The target is a DUF6894 domain-containing protein from Microvirga.

Target sequence: MAHCYFDVLNGKQVMRDDEGSEFDSLDTAVQGVARSAAEIGTDRLAKSDTSHVVIVVRDEQDQRACTVTASMKIDWHDQSPQTYHLWSA

Starting nanobody, numbered sequentially along its chain: EVQLVESGGGLVQPGGSLRLSCAASGYTGLFAYMGWYRQAPGKGREFVAAISLFRDTNYADSVKGRFTISRDNSKNTVYLQMNSLRAEDTAVYYCAARLLSDTSRLYWGQGTQVTVSS

This is the structural model for those sequences.
Amino acid sequence: MAHCYFDVLNGKQVMRDDEGSEFDSLDTAVQGVARSAAEIGTDRLAKSDTSHVVIVVRDEQDQRACTVTASMKIDWHDQSPQTYHLWSA
Amino acid sequence: EVQLVESGGGLVQPGGSLRLSCAASGYTGLFAYMGWYRQAPGKGREFVAAISLFRDTNYADSVKGRFTISRDNSKNTVYLQMNSLRAEDTAVYYCAARLLSDTSRLYWGQGTQVTVSS
């Protein structure tokens, strides 16, 4: 059993979790928040070519146990006919 | 225990406006998403709008340009400003929220009635 807190970093702002939640383990807490970070990041990609989501997991001793970072970007490439190849066929 | 409490529903004429609020109680942590669904009599529950912790918004096509979702993270409160209301917007509006730490669970409010009628 672990009581964990999740602080969200947004540039210079920190959204601090003062309540926390109970989990079977720290790993269970980290896996859950990692999925949330990925989900939020995916939604941000729908509106931009980049996303960056950072969540800090704190334990009951107010220690940073880990940082979950979800970063995604879309790199568009030139699609001119001169760059199109059939060499794998 | 997480409880979502809606307010702001009522009777309004076509073309009018209402503002819905939903506050989380029994929980002061963070919600990854807060949003609104609605259910008209005899129909299924349908998505209306959602807002992420970073305030990215998503709307059903039927409400785009008329409804605006916002949130106050310090109060764990989500709002729905409904403008240019139509008879087809008549429904029970449900607040929904998902914890940052648990993507498998969606919490629901008890609903607030919105009636658009002459």

All structures and outcomes described here were computed by a predictive model, not measured, and real binding may differ.

The first round made the substitution T103V in the binder's CDR3, and the variant ranked worse than the starting design. Threonine had rested against R35 and S36 on a target helix. Valine has nearly the same shape, with a methyl in place of the hydroxyl, but the variant could not be placed reliably on the target, so the contacts offered no explanation. The starting design remained the incumbent.

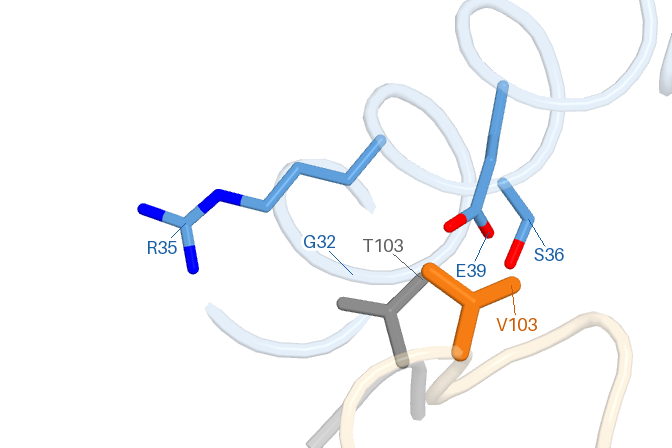
T103V overlaid on the earlier pose, with the old side chain in gray, the new one in orange and target residues G32, R35, S36 and E39 in blue. Throughout, dashed lines are the polar contacts of just the one model drawn; a bond that most other predictions lack is treated as absent in the text.

In round two, F54L in CDR2 was expected to enhance affinity. Phenylalanine had reached across target residues V8, N10, M15, I40, R44 and V53. Leucine gave up V8 and M15 but kept the rest, while binder L30 gained a contact with target D17. A smaller, more flexible hydrophobic group may have fitted more easily where the target's strands meet its helix. F54L was carried forward.

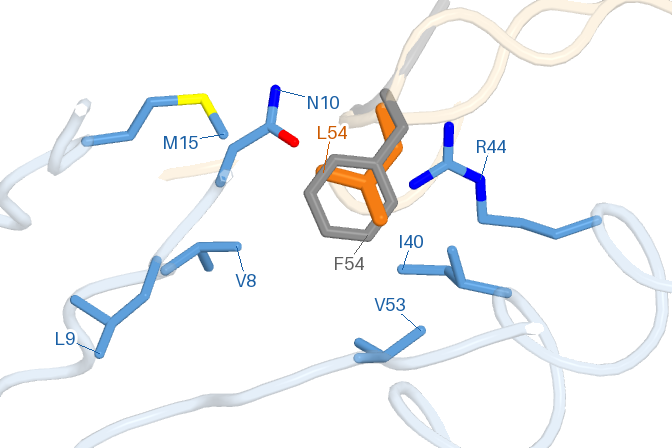
F54L among target residues V8, N10, M15, I40, R44 and V53.

Round three combined T28L and Y33F in CDR1 and ranked about level with the incumbent. Binder L28 replaced threonine's hydrogen bond to target E19 with packing and a backbone hydrogen bond. Binder F33 still lay against target E39, I40 and D43 but, lacking a hydroxyl, lost the hydrogen bonds to D43 and the E39 backbone. Elsewhere, binder A32 met target I40 and binder L54 made a backbone hydrogen bond to target R44, while binder D56 came near the like charge of target D43. Gains and losses may have cancelled, and neither substitution was kept.

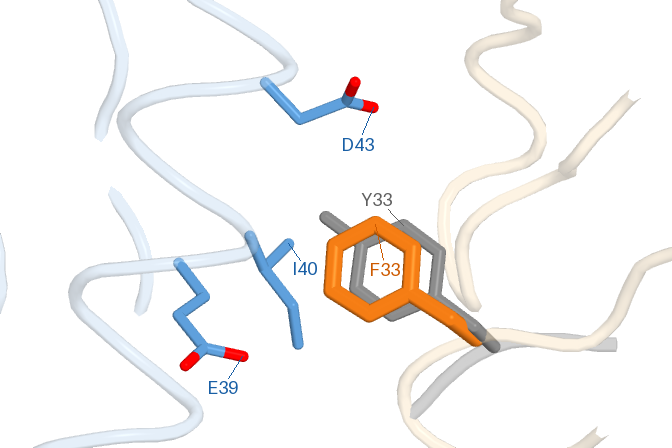
Y33F beside target residues E39, I40 and D43.

G29L, in round four, was computed to be strongly unfavorable. This CDR1 glycine had only grazed the target loop at D17 and E19, and with leucine no dependable binding arrangement emerged. Glycine takes little room and permits backbone angles that other residues resist, and either property could have mattered. The incumbent stood.

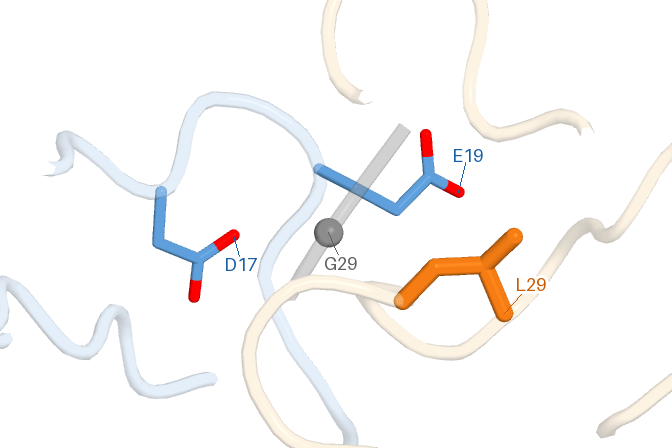
G29L near target residues D17 and E19.

Round five introduced D56W in CDR2, which ranked far worse. Aspartate had lain against target R44 and formed a salt bridge with it, whereas the position of the tryptophan variant was uncertain. The loss of the charge pair, the bulk of the indole or both were plausible causes. Aspartate was retained.

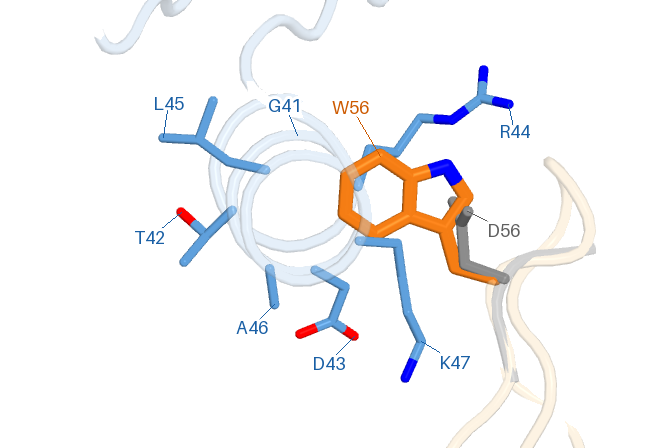
D56W overlaid on the earlier pose, with target residues including D43, R44 and K47.

The CDR3 pair L100I and T103V, tried in round six, was computed to be favorable. Like leucine, binder I100 touched target I55 and made a backbone hydrogen bond to S36, but it also reached F6 and V8 on the target's strands. Binder V103 kept threonine's contacts with target R35 and S36, and binder Y33 gained a hydrogen bond to the backbone of target I40. Fuller coverage of the hydrophobic strand surface was a likely explanation, given that T103V alone had ranked worse in an earlier background. L100I was never tested alone, however, so the credit belonged to the pair, and both entered the incumbent.

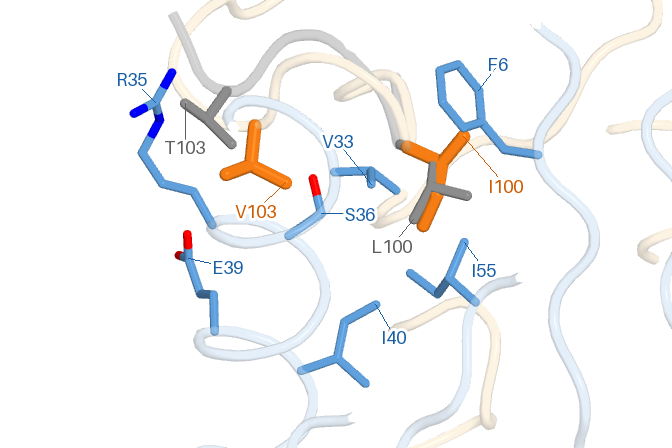
L100I and T103V with target residues F6, V33, R35, S36, E39, I40 and I55.

In round seven, S52I in CDR2 was expected to reduce affinity sharply. Serine had made only glancing contact with target I40, and the isoleucine variant gave no trustworthy complex. A large, branched side chain may have crowded the interface or distorted the loop carrying binder L53 and L54. Sparse contact evidently did not mean that a position was free to change, and serine stayed.

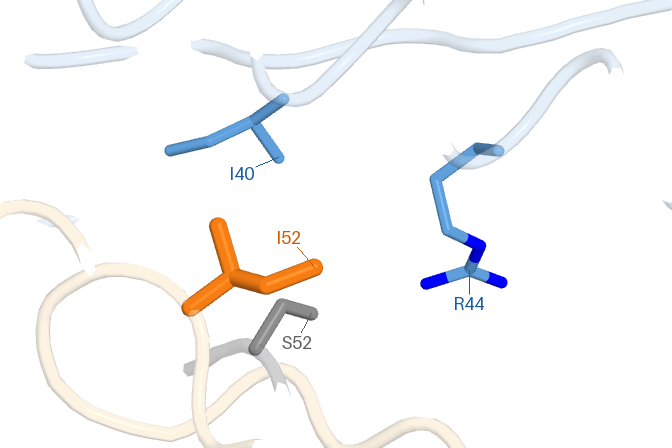
S52I near target residues I40 and R44.

Round eight paired L30Y in CDR1 with I100T in CDR3, and the design ranked far worse. Binder L30 had covered target V8, M15 and D17, and binder I100 had covered target F6, V8 and I55. Afterward the model could not settle on a placement. Both substitutions added a hydroxyl where a largely nonpolar surface had been met, one on a larger side chain and one on a smaller. Their effects could not be separated, and both were dropped.

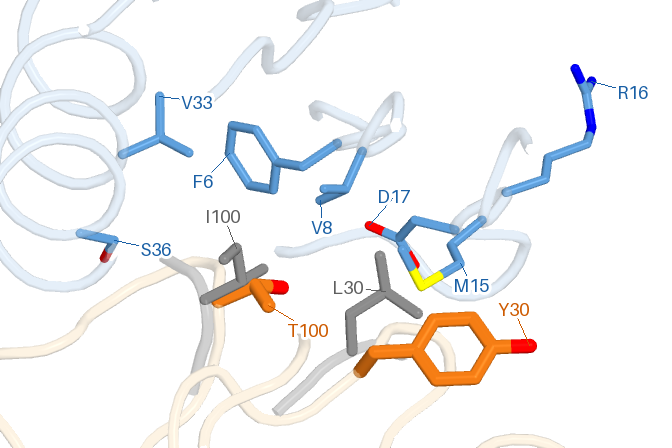
L30Y and I100T overlaid on the earlier pose, with target residues including F6, V8, M15 and D17.

S101H in CDR3 followed in round nine and ranked better. Histidine contacted the same target residues as serine, the strand phenylalanines F6 and F23, so no new partner accounted for the gain. Its flat ring presumably offered these aromatic side chains a broader surface than serine could. The variant became the incumbent.

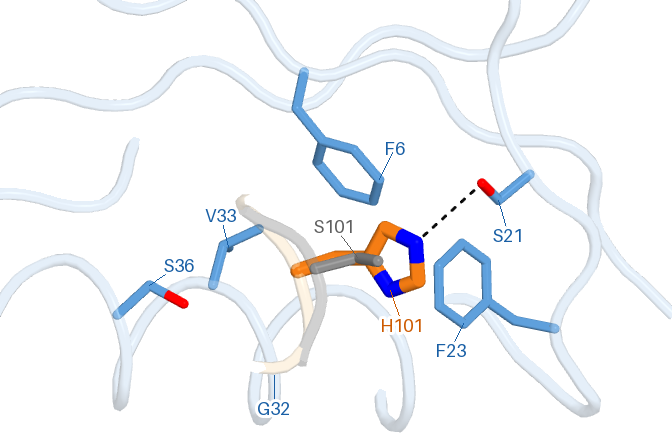
S101H with target residues including F6, S21 and F23.

Round ten tested L54P in CDR2, which was computed to be unfavorable. Leucine had nestled against target N10, I40 and R44. With proline the binder adopted a different pose, in which this residue merely brushed target Q31. Proline shortens the side chain's reach and constrains the backbone, which may have made the earlier fit hard to maintain. Leucine was kept.

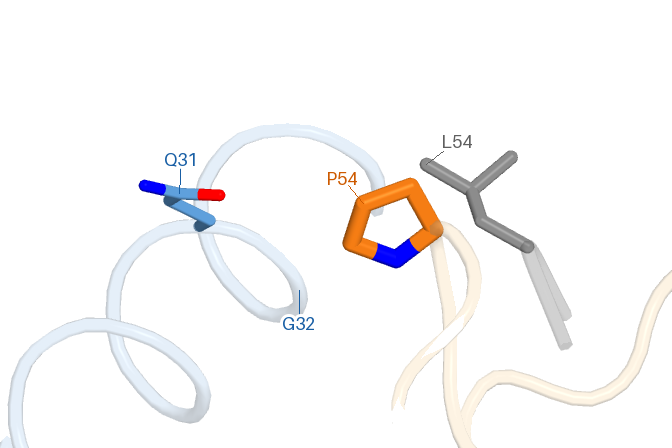
L54P near target residues Q31 and G32, with the old binder overlaid on the new pose.

In round eleven, G26L in CDR1 was expected to enhance affinity. Neither glycine nor leucine did more than skim target E19, so direct contact did not explain the result. Nearby, binder T28 gained packing and a backbone-to-backbone hydrogen bond with target D18. Farther away, binder D56 came against target D43, and binder T57 lost its backbone hydrogen bond to target K47. Leucine may have acted indirectly, favoring a CDR1 shape that lay closer along the target loop. The substitution was adopted.

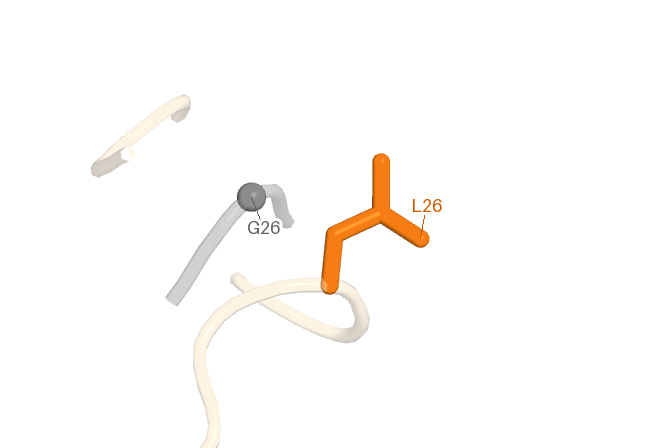
G26L with the old binder overlaid on the new pose and no target residue close enough to be drawn.

Round twelve applied G29L to this new incumbent, and it ranked far worse. This time the leucine could be seen lying against target E19, but neighboring binder T28 lost its backbone hydrogen bonds to target D18 and E19. The return of the bond from binder T57 to target K47 did not compensate. Together with round four, this suggested that glycine allowed CDR1 to meet the target loop in a way that leucine obstructed. Glycine remained.

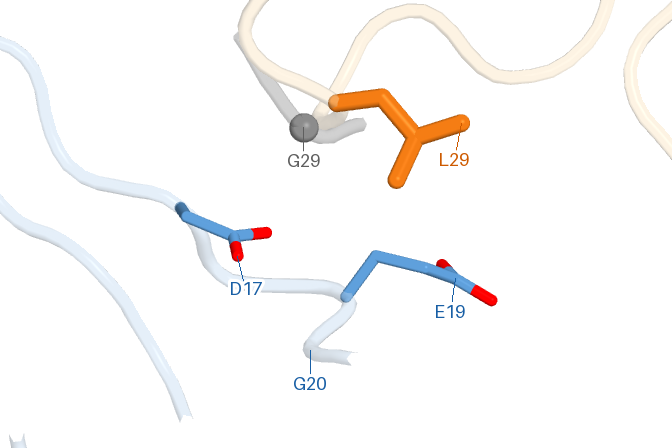
G29L beside target residues D17, E19 and G20.

With H101T in CDR3, round thirteen produced a design expected to have reduced affinity. In the incumbent, histidine by then touched target S21 as well as F6 and F23. Threonine kept only the phenylalanines, and adjacent binder I100 lost its contact with target F6. As with serine, a short hydroxyl-bearing side chain seemed to fill this site less well than the ring, and histidine was retained.

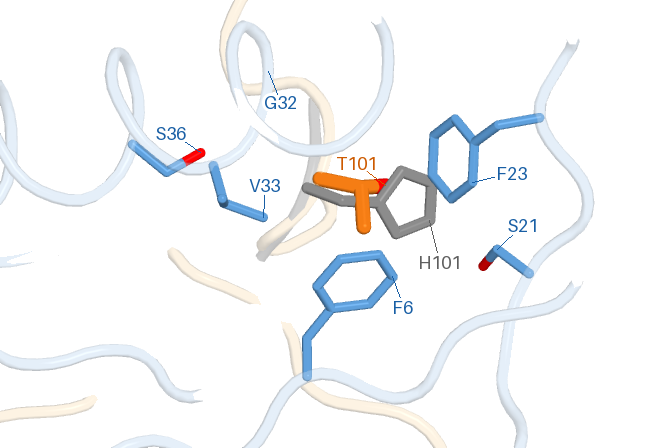
H101T with target residues including F6, S21 and F23.

Round fourteen made Y27L and T28R in CDR1, a combination computed to be unfavorable. Binder Y27 had leaned on target E19, whereas leucine found no consistent partner. Binder R28 packed and formed backbone hydrogen bonds with target D18 and E19, but it lacked threonine's bond to the E19 side chain and made no salt bridge with either acid. Binder L26 moved against target E19, and binder Y33 lost its bond to the backbone of target I40. Either substitution could have been responsible, and neither was carried forward.

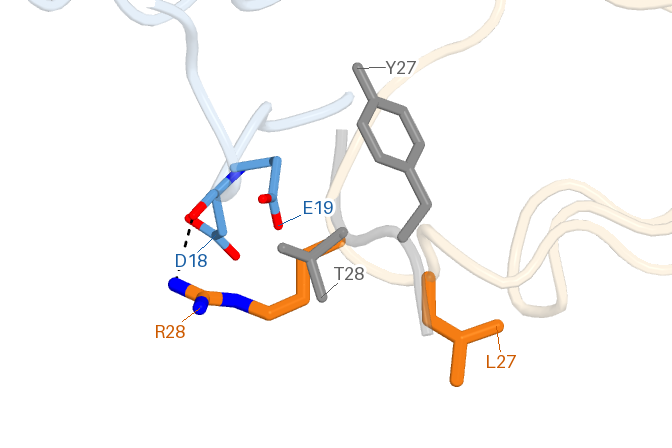
Y27L and T28R beside target residues D18 and E19.

The CDR3 substitutions H101M and D102N, in round fifteen, ranked worse. Methionine reached target F6 and F23 but not S21, and binder residue 102 stayed at the fringe of target S36 with or without its charge. Binder T57 regained its bond to target K47, but binder T28 lost its hold on target D18, and binder L30 lost target R16. The result was consistent with a preference for histidine's ring, although the paired change could not establish that. The incumbent was unchanged.

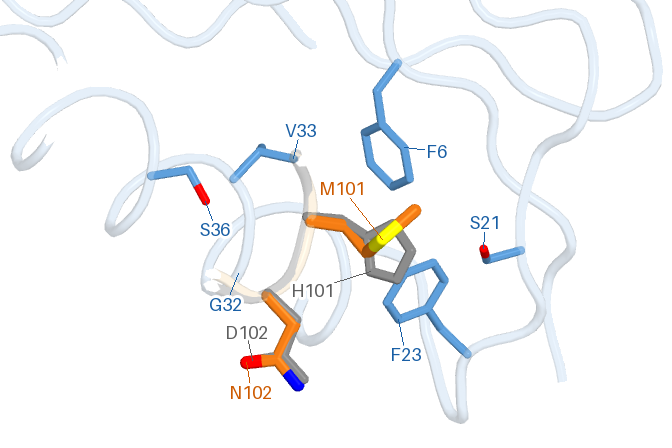
H101M and D102N with target residues including F6, S21, F23 and S36.

Round sixteen tried T28S in CDR1, which was computed to be roughly neutral. Serine lacked threonine's side-chain hydrogen bonds to target E19, yet lay against both D18 and E19 and paired with their backbones. Binder T57 recovered its bond to target K47, while binder D56 parted from target D43. Backbone pairing appeared to matter more here than threonine's methyl group. With no clear gain, the incumbent stood.

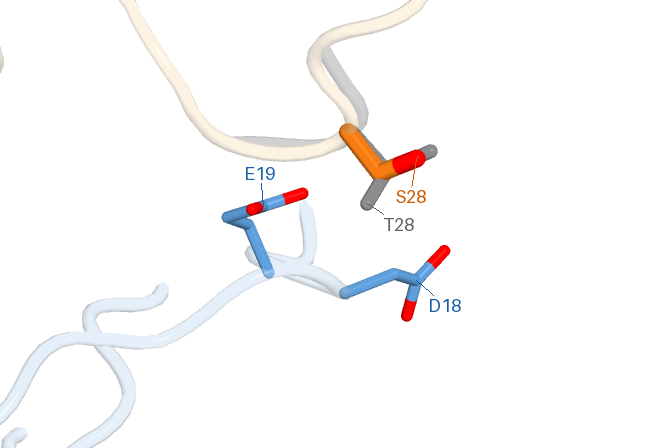
T28S beside target residues D18 and E19.

L54I in CDR2, the substitution of round seventeen, was expected to reduce affinity. Isoleucine kept target I40 and R44 but lost N10. Binder N73 picked up target M15, while binder T28, L30 and D56 lost packing with target D18, R16 and D43, respectively. Because leucine and isoleucine are equal in size, the likely cause was shape: branching next to the backbone may have kept the side chain from spanning helix and strand. Leucine stayed.

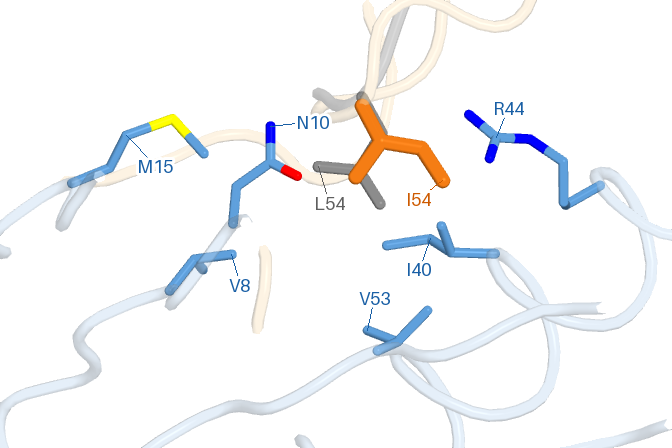
L54I among target residues V8, N10, M15, I40, R44 and V53.

In round eighteen, L30M in CDR1 ranked worse. Methionine preserved the contacts with target V8, M15 and D17 but not R16. Binder T28 also lost its packing and backbone bond with target D18, and binder D56 lost target D43. The flexible, unbranched chain may have braced CDR1 less firmly than leucine, and it was not adopted.

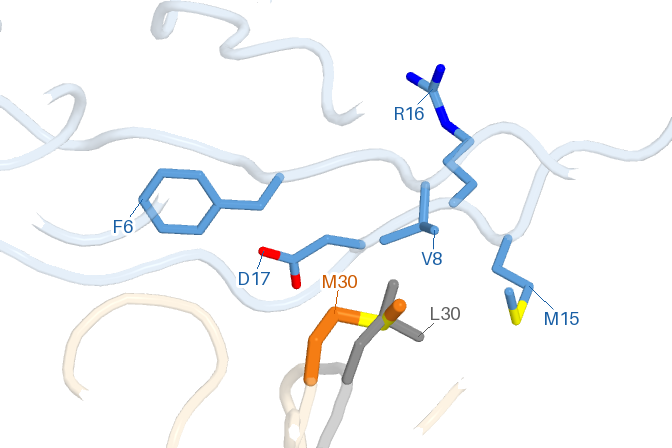
L30M with target residues F6, V8, M15, R16 and D17.

The best design overall was the incumbent from round eleven, which carried G26L, F54L, L100I, S101H and T103V. It ranked far better than the starting nanobody, and its interface was predicted with confidence.

Final sequence: EVQLVESGGGLVQPGGSLRLSCAASLYTGLFAYMGWYRQAPGKGREFVAAISLLRDTNYADSVKGRFTISRDNSKNTVYLQMNSLRAEDTAVYYCAARLIHDVSRLYWGQGTQVTVSS

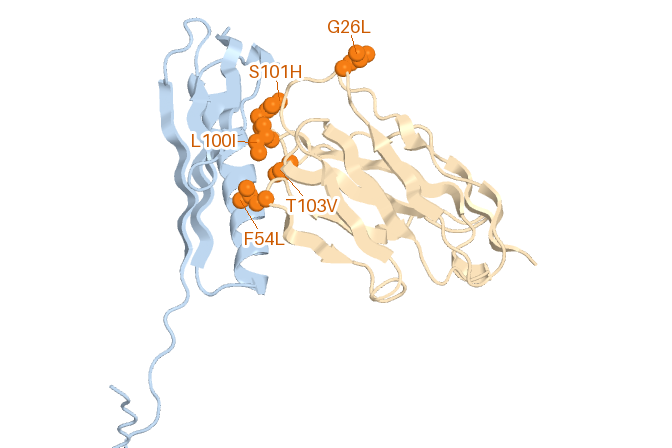
The whole final complex, with the target in pale blue, the binder in pale orange and the side chains that differ from the start as orange spheres.

Taken together, the predictions favored a binder that covered the target's hydrophobic strands with side chains of closely matched shape. Binder L30 and L53 lay over target V8 and M15, and binder I100, accepted together with V103, lay over target F6, V8 and I55. At binder position 101, histidine suited target F6 and F23 better than serine or threonine did. At binder position 54, between target N10 and the helix residues I40 and R44, leucine was preferred to phenylalanine, isoleucine and proline.

Around this core, the favored design met the target helix with complementary charges, pairing binder D56 with target R44 and binder R98, which was never varied, with target E39. Binder V103 and the ring of Y33 also rested on the helix, although the tyrosine hydroxyl was not shown to be essential. Along the target's acidic loop, binder Y27 supplied packing, and threonine or serine at binder position 28 paired with the target backbone, perhaps helped by L26. The predictions argued against bulky replacements for binder G29, S52 and D56, against methionine at position 30, and against the paired changes L30Y with I100T, Y27L with T28R, and H101M with D102N.